# Designing a nanobody against a putative pterin-4-alpha-carbinolamine dehydratase

The surface this nanobody covers runs from a helix across neighbouring strands and loops of its target, a putative bacterial pterin-4-alpha-carbinolamine dehydratase. The binder's framework meets the helix, while its three variable loops, CDR1, CDR2 and CDR3, lie mainly over the strands and loops. All structures and binding effects here are computed, not measured.

Target sequence: MKRLSERAFEKLNNASKALKNNEVLEYLHQLDNWIIAKEGETSQLHKSYKFKNFIEALEFTNRIGAIAEEYNHHPAILTEWGKVEVRWWTHSVGGLHLNDFIMAEKSDGLLR

Starting nanobody: QVQLQESGGGLVQAGGSLRLSCAASRSISRFKQTNWYRQPPGMQRELVATILSDDDTIYADSVKGRFTISRDRARNTVYLQMNSLKPEDTGVYYCNAIVQYGPFGPHKSYWGQGTQVTVSS

Co-folded model of the target and the binder:
Amino acid sequence: MKRLSERAFEKLNNASKALKNNEVLEYLHQLDNWIIAKEGETSQLHKSYKFKNFIEALEFTNRIGAIAEEYNHHPAILTEWGKVEVRWWTHSVGGLHLNDFIMAEKSDGLLR
Amino acid sequence: QVQLQESGGGLVQAGGSLRLSCAASRSISRFKQTNWYRQPPGMQRELVATILSDDDTIYADSVKGRFTISRDRARNTVYLQMNSLKPEDTGVYYCNAIVQYGPFGPHKSYWGQGTQVTVSS
Repeated sequence: MKRLSERAFEKLNNASKALKNNEVLEYLHQLDNWIIAKEGETSQLHKSYKFKNFIEALEFTNRIGAIAEEYNHHPAILTEWGKVEVRWWTHSVGGLHLNDFIMAEKSDGLLR
Repeated sequence: QVQLQESGGGLVQAGGSLRLSCAASRSISRFKQTNWYRQPPGMQRELVATILSDDDTIYADSVKGRFTISRDRARNTVYLQMNSLKPEDTGVYYCNAIVQYGPFGPHKSYWGQGTQVTVSS
């Protein structure tokens, strides 16, 4: 069974598809406290992180931004005093793709 | 702090049904996600059913159509109705909730102690 940390980020193309439910649950199980949230019909990975103040929240936000640029895959980020919320999803498949789970894992890795 | 207690496990013949309950010490209306995991003998724990905060559900293919996750907010309880049980469904079933307290809290995960389900052929 492959870990998310062992999976390579995939280039998307016209054949790329949203994950099936079984795949979603298998990858979700590998993540720490990420949930599935809905925006209309679109499923997104969502996690809320707590920080001591705004400057630490902003620093984490910028680190998320850096990996987003590195992989050319961009999340929604909400940064407030003491809190950062991160959402990953893949527009071209209308939901969740392996890449979103890889980015969620990398997001948590920024705190280790 | 949330405490979760599973109940409703037991021994059942193949083809039978069981309903597992996960009673929560706090209102489940604020749970972001509630999950049922199972651990078959000698195997790794697997996620089999999830109910989201909007009551949408996701099932593993191995249980889809046979298992139903639901919740009763008045009783602060999440259920797993298991129908058409197979010997392969044997294992310890765990309830897991992901909770966020207030707008500044992180996601926190809480686990029950598990309940044994044994399906005889």

Numbering runs sequentially along each chain and follows no antibody scheme. Every change is made in the binder, and each design is built from and compared with the incumbent, the best design so far.

## 1. Positions 104 and 106

With Phe104 changed to Tyr and Pro106 to Ala, both in CDR3, the binder plausibly binds the target better. The ring at 104 still rests against target Trp81, while Ala106 only grazes target Ser48 and Lys50, where proline leaned on the lysine. Tyrosine adds a hydroxyl and alanine frees the backbone, but the contacts show no clear source for the gain. This design becomes the incumbent.

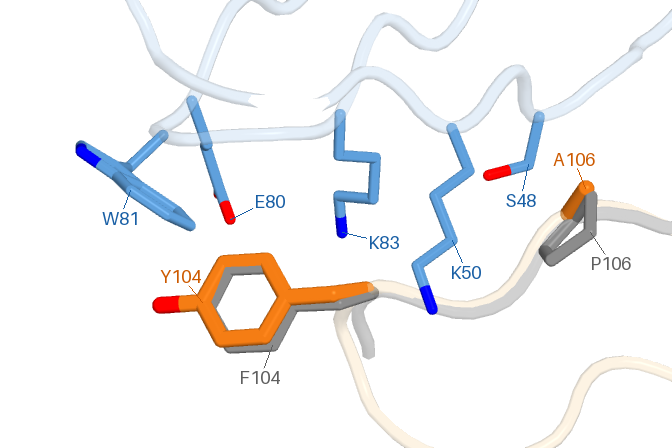
Phe104 to Tyr and Pro106 to Ala near target Ser48, Lys50, Glu80, Trp81 and Lys83, with old side chains gray, new ones orange and target residues blue. Only one of the repeated predictions is pictured each time, with dashes for its possible hydrogen bonds; the text counts only contacts that most of the models share.

## 2. Positions 56 and 104

Changing Asp56 to Phe and Tyr104 back to Phe is expected to weaken the complex. In CDR2, Asp56 forms a salt bridge with target Lys38, which an uncharged ring cannot reproduce. Phe104 also sits more loosely against target Trp81 than the tyrosine does. Either loss could matter, and the incumbent stays.

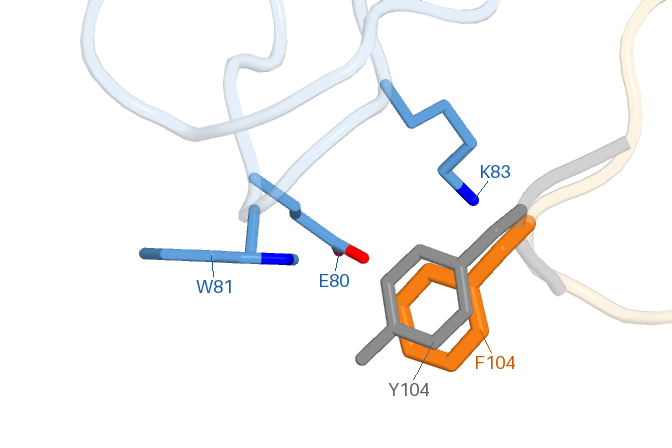
Tyr104 to Phe near target Glu80, Trp81 and Lys83.

## 3. Positions 56 and 109

Given Asp56 to Ile and Ser109 to Ala, predicted binding drops sharply. Isoleucine lies against target Lys38 but offers no countercharge. Position 109, in CDR3, only brushes target Asn33 before and after. The lost salt bridge, shared with design 2, is the likelier cause, and neither change is kept.

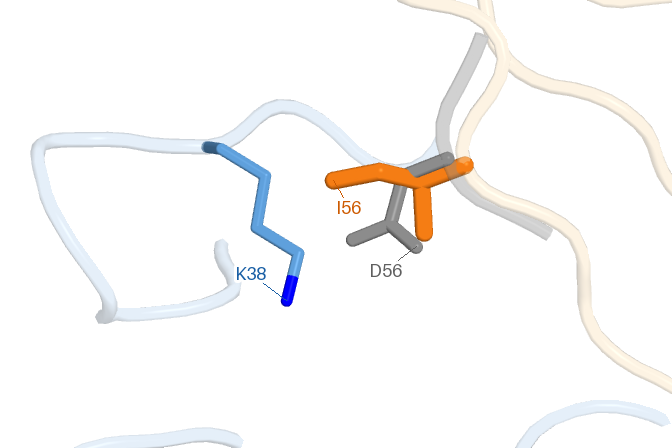
Asp56 to Ile beside target Lys38.

## 4. Position 103

In the Pro103 to His variant, the modelled interaction benefits. Proline at this CDR3 position offers only a backbone hydrogen bond to target Lys83. Histidine keeps that bond, nestles against target Glu80 and Lys83, and hydrogen bonds to both. Its ring can both donate and accept, which probably suits this acid and base pair. This single change gives the new incumbent.

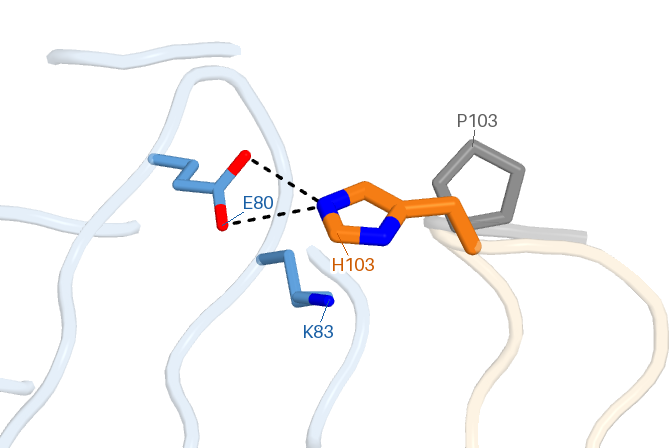
Pro103 to His with target Glu80 and Lys83.

## 5. Positions 32 and 98

Once Lys32 becomes Arg and Ile98 becomes Leu, the predicted interaction is badly undermined. Both still touch target Ile35, from CDR1 and CDR3 respectively, but Arg32 brings its positive charge close to target Arg87. Further along, binder His103 loses its packing against target Glu80, and binder His107 loses a backbone bond to target Ser48. Repulsion or the altered branching at 98 may displace CDR3. The incumbent stands.

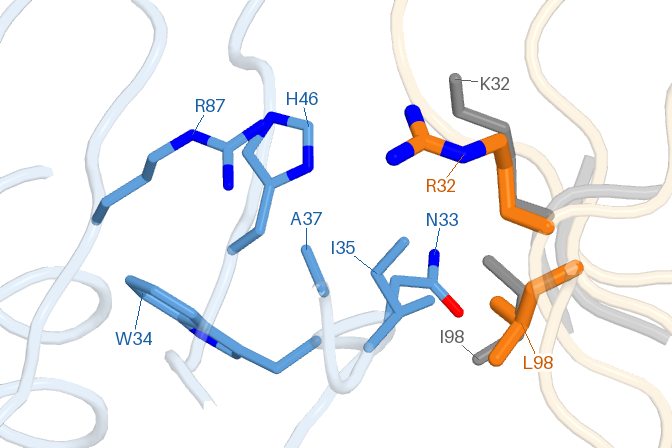
Lys32 to Arg and Ile98 to Leu around target Asn33, Ile35, His46 and Arg87.

## 6. Position 57

With Thr57 changed to Pro, the binder plausibly binds about as well as before. Neither residue at this CDR2 position makes lasting contact with the target, and the stiffer backbone seems tolerated. The change is not carried forward.

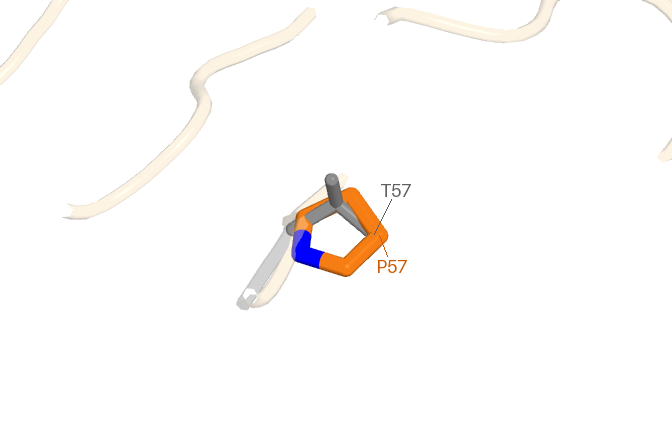
Thr57 to Pro, with no target residue near enough to draw.

## 7. Positions 101 and 103

Changing Tyr101 to Leu and His103 to Arg is expected to leave the complex essentially unchanged. Position 101, in CDR3, stays clear of the target. Arg103 keeps the backbone bond to target Lys83 and trades histidine's other contacts for a salt bridge with target Glu80, apparently an even exchange. The incumbent remains.

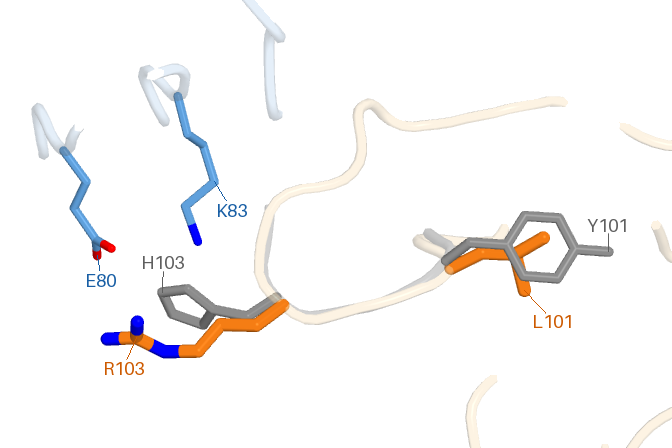
Tyr101 to Leu and His103 to Arg, with target Glu80 and Lys83.

## 8. Positions 32 and 52

Given Lys32 to Asp and Leu52 to Tyr, predicted binding falls steeply. In the incumbent, Lys32 lies along target Ile35, and Leu52 of CDR2 meets target Ile36. The variant cannot be placed reliably on the target, so its contacts are unknown. Aspartate lacks lysine's long hydrocarbon stem, and tyrosine may be too bulky. Both changes are dropped.

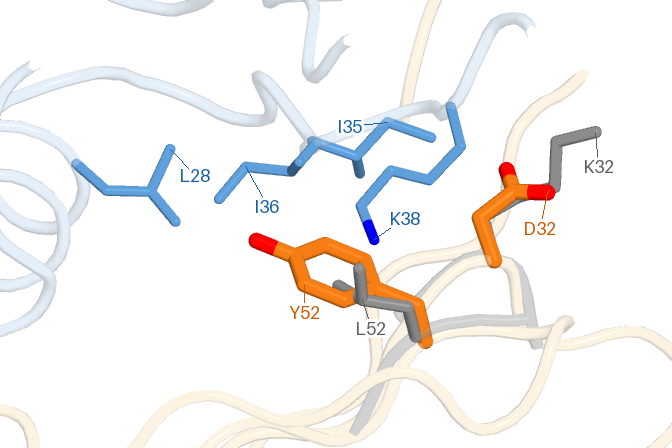
Lys32 to Asp and Leu52 to Tyr, laid onto the earlier design's pose near target Leu28, Ile35, Ile36 and Lys38.

## 9. Positions 58 and 103

In the variant with Ile58 to Thr and His103 to Trp, the modelled interaction suffers greatly. Again no dependable binding arrangement emerges. Ile58 of CDR2 covers Asn21 and Leu25 on the target helix, and threonine offers less nonpolar surface there. Tryptophan is larger than histidine and cannot match its dual hydrogen bonding. Either could be responsible, and the incumbent holds.

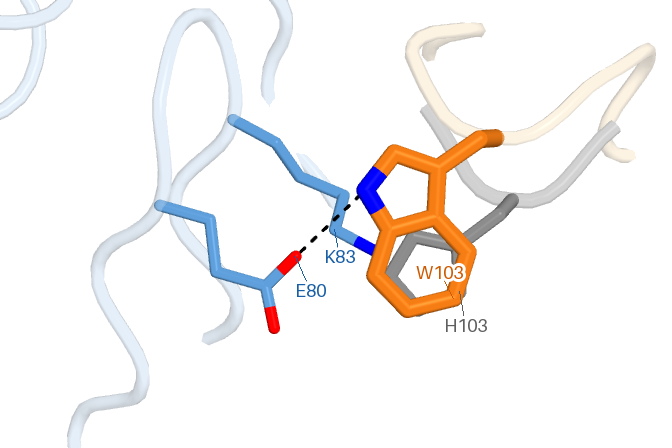
His103 to Trp near target Glu80 and Lys83.

## 10. Positions 53 and 107

Once Ser53 becomes Glu and His107 becomes Phe, the predicted interaction is strengthened. Position 53, in CDR2, has no steady contact either way. In CDR3, Phe107 gives up histidine's side-chain hydrogen bond to target Asn33, but keeps the backbone bonds to target Asn33 and Ser48 and the seat among target Ile35, His46, Lys47 and Ser48. Binder Ala106 now also settles against target Tyr49. A nonpolar ring may suit this site better, although a contribution from Glu53 cannot be excluded. Both changes enter the new incumbent.

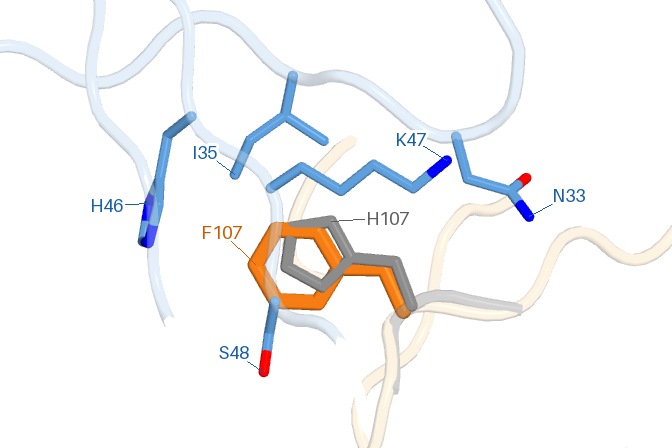
His107 to Phe among target Asn33, Ile35, His46, Lys47 and Ser48.

## 11. Positions 28 and 108

With Ile28 changed to Met and Lys108 to Gln, the binder plausibly binds much the same. Position 28, in CDR1, stays off the target, and position 108, in CDR3, only skims target Asn33, charged or not. Neither change is retained.

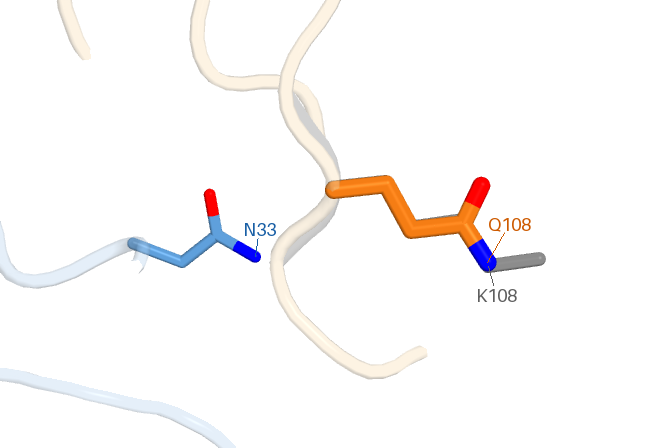
Lys108 to Gln near target Asn33.

## 12. Position 54

Changing Asp54 to Glu is expected to leave the complex about as stable. The CDR2 aspartate hardly reaches target Lys38, whereas the longer glutamate hydrogen bonds to its backbone. The new bond may merely offset the cost of ordering a flexible side chain and displacing water. The incumbent keeps Asp54.

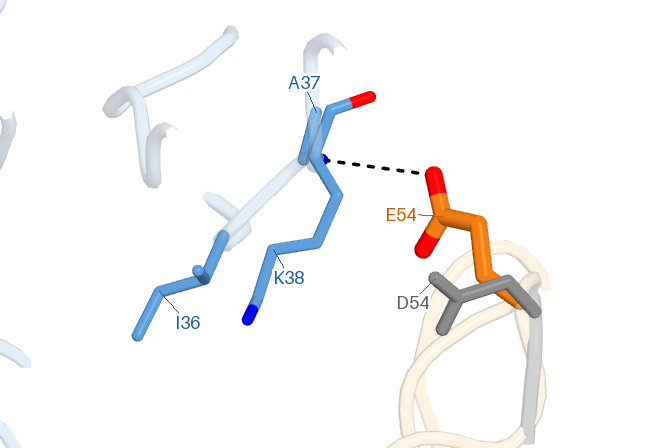
Asp54 to Glu beside target Ile36, Ala37 and Lys38.

## 13. Position 107

Given Phe107 to Leu alone, predicted binding drops sharply. Leucine still meets target Ile35 and Lys47 and keeps the backbone bond to target Ser48, but loses the packing against target His46 and Ser48 and the bond to target Asn33. Binder Ile98 and Ala106 also slip from target Asn33 and Tyr49, respectively. Hydrophobicity alone seems insufficient without a flat ring to fill the site. Phe107 stays.

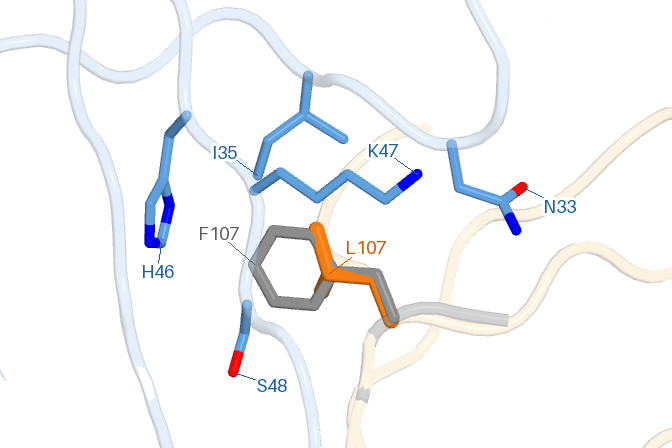
Phe107 to Leu among target Asn33, Ile35, His46, Lys47 and Ser48.

## 14. Positions 34 and 108

In the variant with Thr34 to Met and Lys108 to Gln, the modelled interaction is largely unaffected. Position 34, in CDR1, has no persistent target contact, and Gln108 again just brushes target Asn33. As in design 11, the lysine's charge appears dispensable. The incumbent is unchanged.

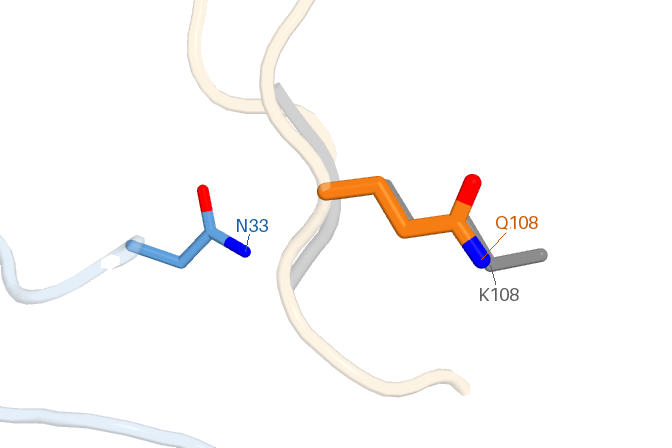
Lys108 to Gln beside target Asn33.

## 15. Positions 104 and 109

Once Tyr104 becomes Arg and Ser109 becomes Leu, the predicted interaction is severely undermined. In this incumbent, Tyr104 rests against target Glu80 and Lys83. Arginine makes only glancing contacts, and target Lys50 and Lys83 may be poor neighbours for its charge. Position 109 remains marginal, so the lost ring is the stronger suspect. Neither change is kept.

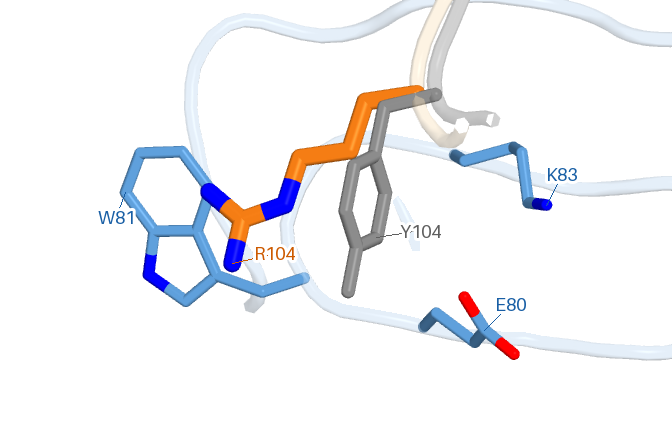
Tyr104 to Arg near target Glu80, Trp81 and Lys83.

## 16. Positions 105 and 109

With Gly105 changed to Met and Ser109 to Gly, the binder plausibly binds about equally well. In CDR3, Met105 preserves the backbone bond to target Ser48 and adds contact with target Lys50. Gly109 gains a backbone bond to target Asn33 while binder Phe107 loses its own. Gains and losses may cancel, and the incumbent stays.

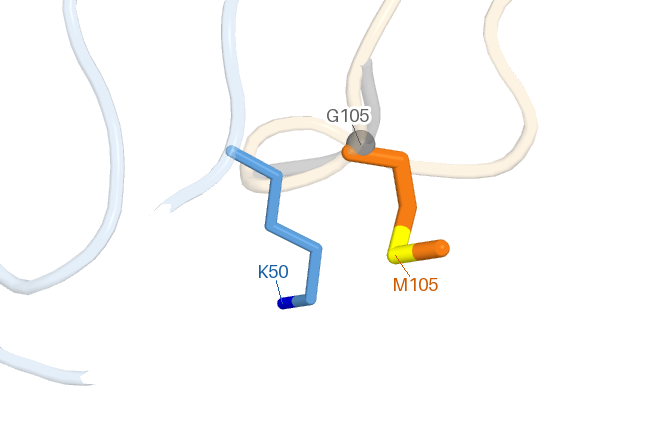
Gly105 to Met beside target Lys50.

## 17. Positions 33 and 103

Changing Gln33 to Leu and His103 to Arg is expected to weaken the complex. In CDR1, leucine keeps glutamine's contact with target Ile35 but cannot hydrogen bond to the backbone of target Ile36. Arg103 again pairs with target Glu80, now close to the like charge of target Lys83, and binder Ala106 leaves target Tyr49. Arginine seems tolerated in design 7, which points toward Leu33, though the background differs. Both changes are set aside.

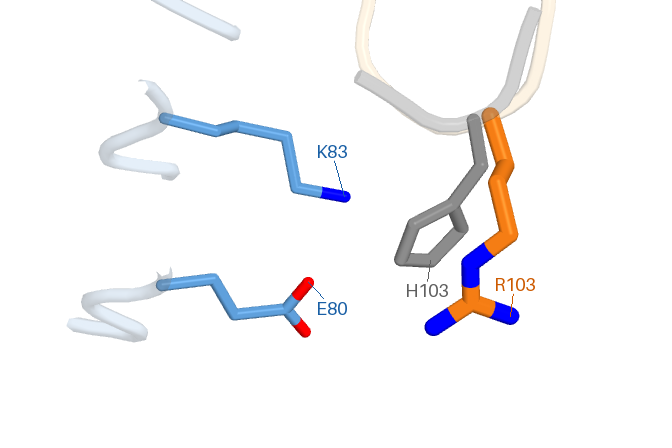
His103 to Arg with target Glu80 and Lys83.

## 18. Position 33

Given Gln33 to Glu alone, predicted binding falls steeply. No trustworthy arrangement is found for the complex. Glutamate has nearly glutamine's shape, but it lacks the amide that can donate a hydrogen bond to the backbone of target Ile36, and it would put a charge beside the nonpolar target Ile35. Both effects could contribute. Gln33 stays.

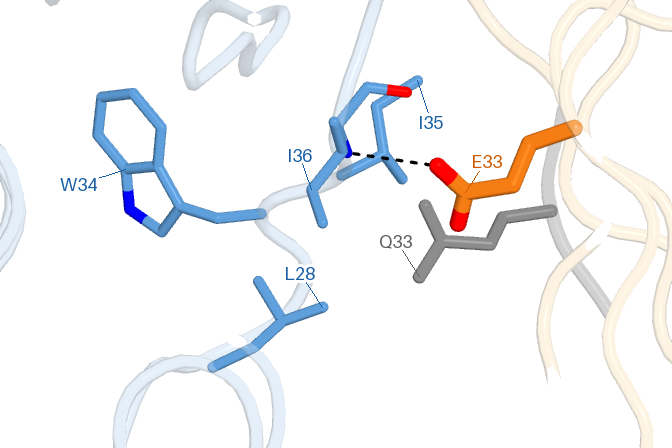
Gln33 to Glu near target Leu28, Trp34, Ile35 and Ile36.

## 19. Positions 103 and 107

In the variant with His103 to Lys and Phe107 to Trp, the modelled interaction suffers greatly. Lys103 scarcely engages target Glu80 and Lys83. Trp107 occupies phenylalanine's site, but its backbone bond to target Ser48 disappears, as do the bonds from binder Gln100 and Gly105 to that serine. Binder Ala106 also loses target Tyr49. The larger ring may lever CDR3 off the strand, though Lys103 could share the blame. The incumbent stands.

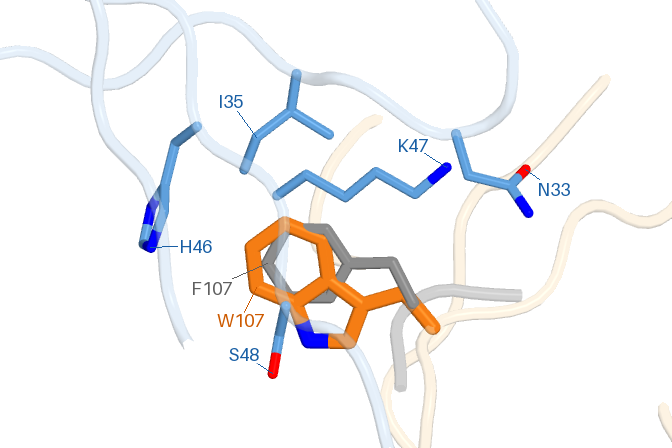
Phe107 to Trp among target Asn33, Ile35, His46, Lys47 and Ser48.

## What this target wants from a binder

The best design overall is design 10, which carries Glu53, His103, Tyr104, Ala106 and Phe107. It is predicted to bind far better than the starting nanobody, with a confidently modelled interface.

Final nanobody: QVQLQESGGGLVQAGGSLRLSCAASRSISRFKQTNWYRQPPGMQRELVATILEDDDTIYADSVKGRFTISRDRARNTVYLQMNSLKPEDTGVYYCNAIVQYGHYGAFKSYWGQGTQVTVSS

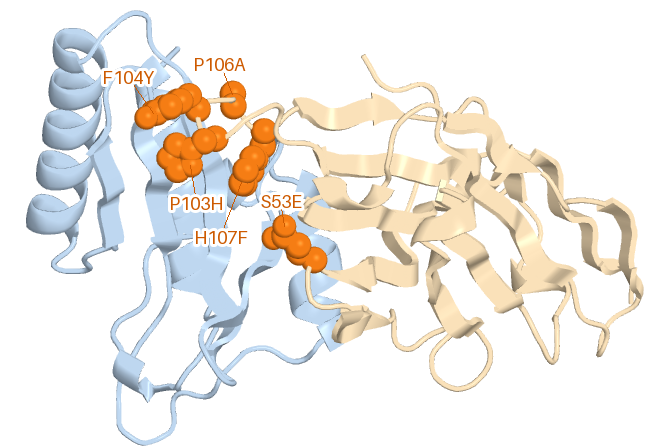
The whole final complex, with the target pale blue, the binder pale orange and side chains that differ from the start as orange spheres.

The predictions favor a CDR3 held against target Ser48 by hydrogen bonds from binder positions 100, 105 and 107. Position 107 needs a medium-sized ring, with phenylalanine in the best design. Position 103 favors histidine, which engages both target Glu80 and Lys83, and tyrosine at 104 and alanine at 106 do well together.

Outside CDR3, they favor a neutral amide at binder position 33 for the backbone of target Ile36, and an acid at 56 for target Lys38. Binder Lys32, Leu52, Ile58 and Ile98 supply packing and are best retained, although each is changed only as part of a pair. The framework contacts with the target helix go untested.

The changes to avoid most clearly are leucine at binder position 107 and glutamate at 33. Paired changes also caution against tryptophan at 107, hydrophobic replacements for Asp56, and positive charges near the target's own. Changes at the binder's periphery, such as positions 28, 34, 57 and 108, bring little predicted gain.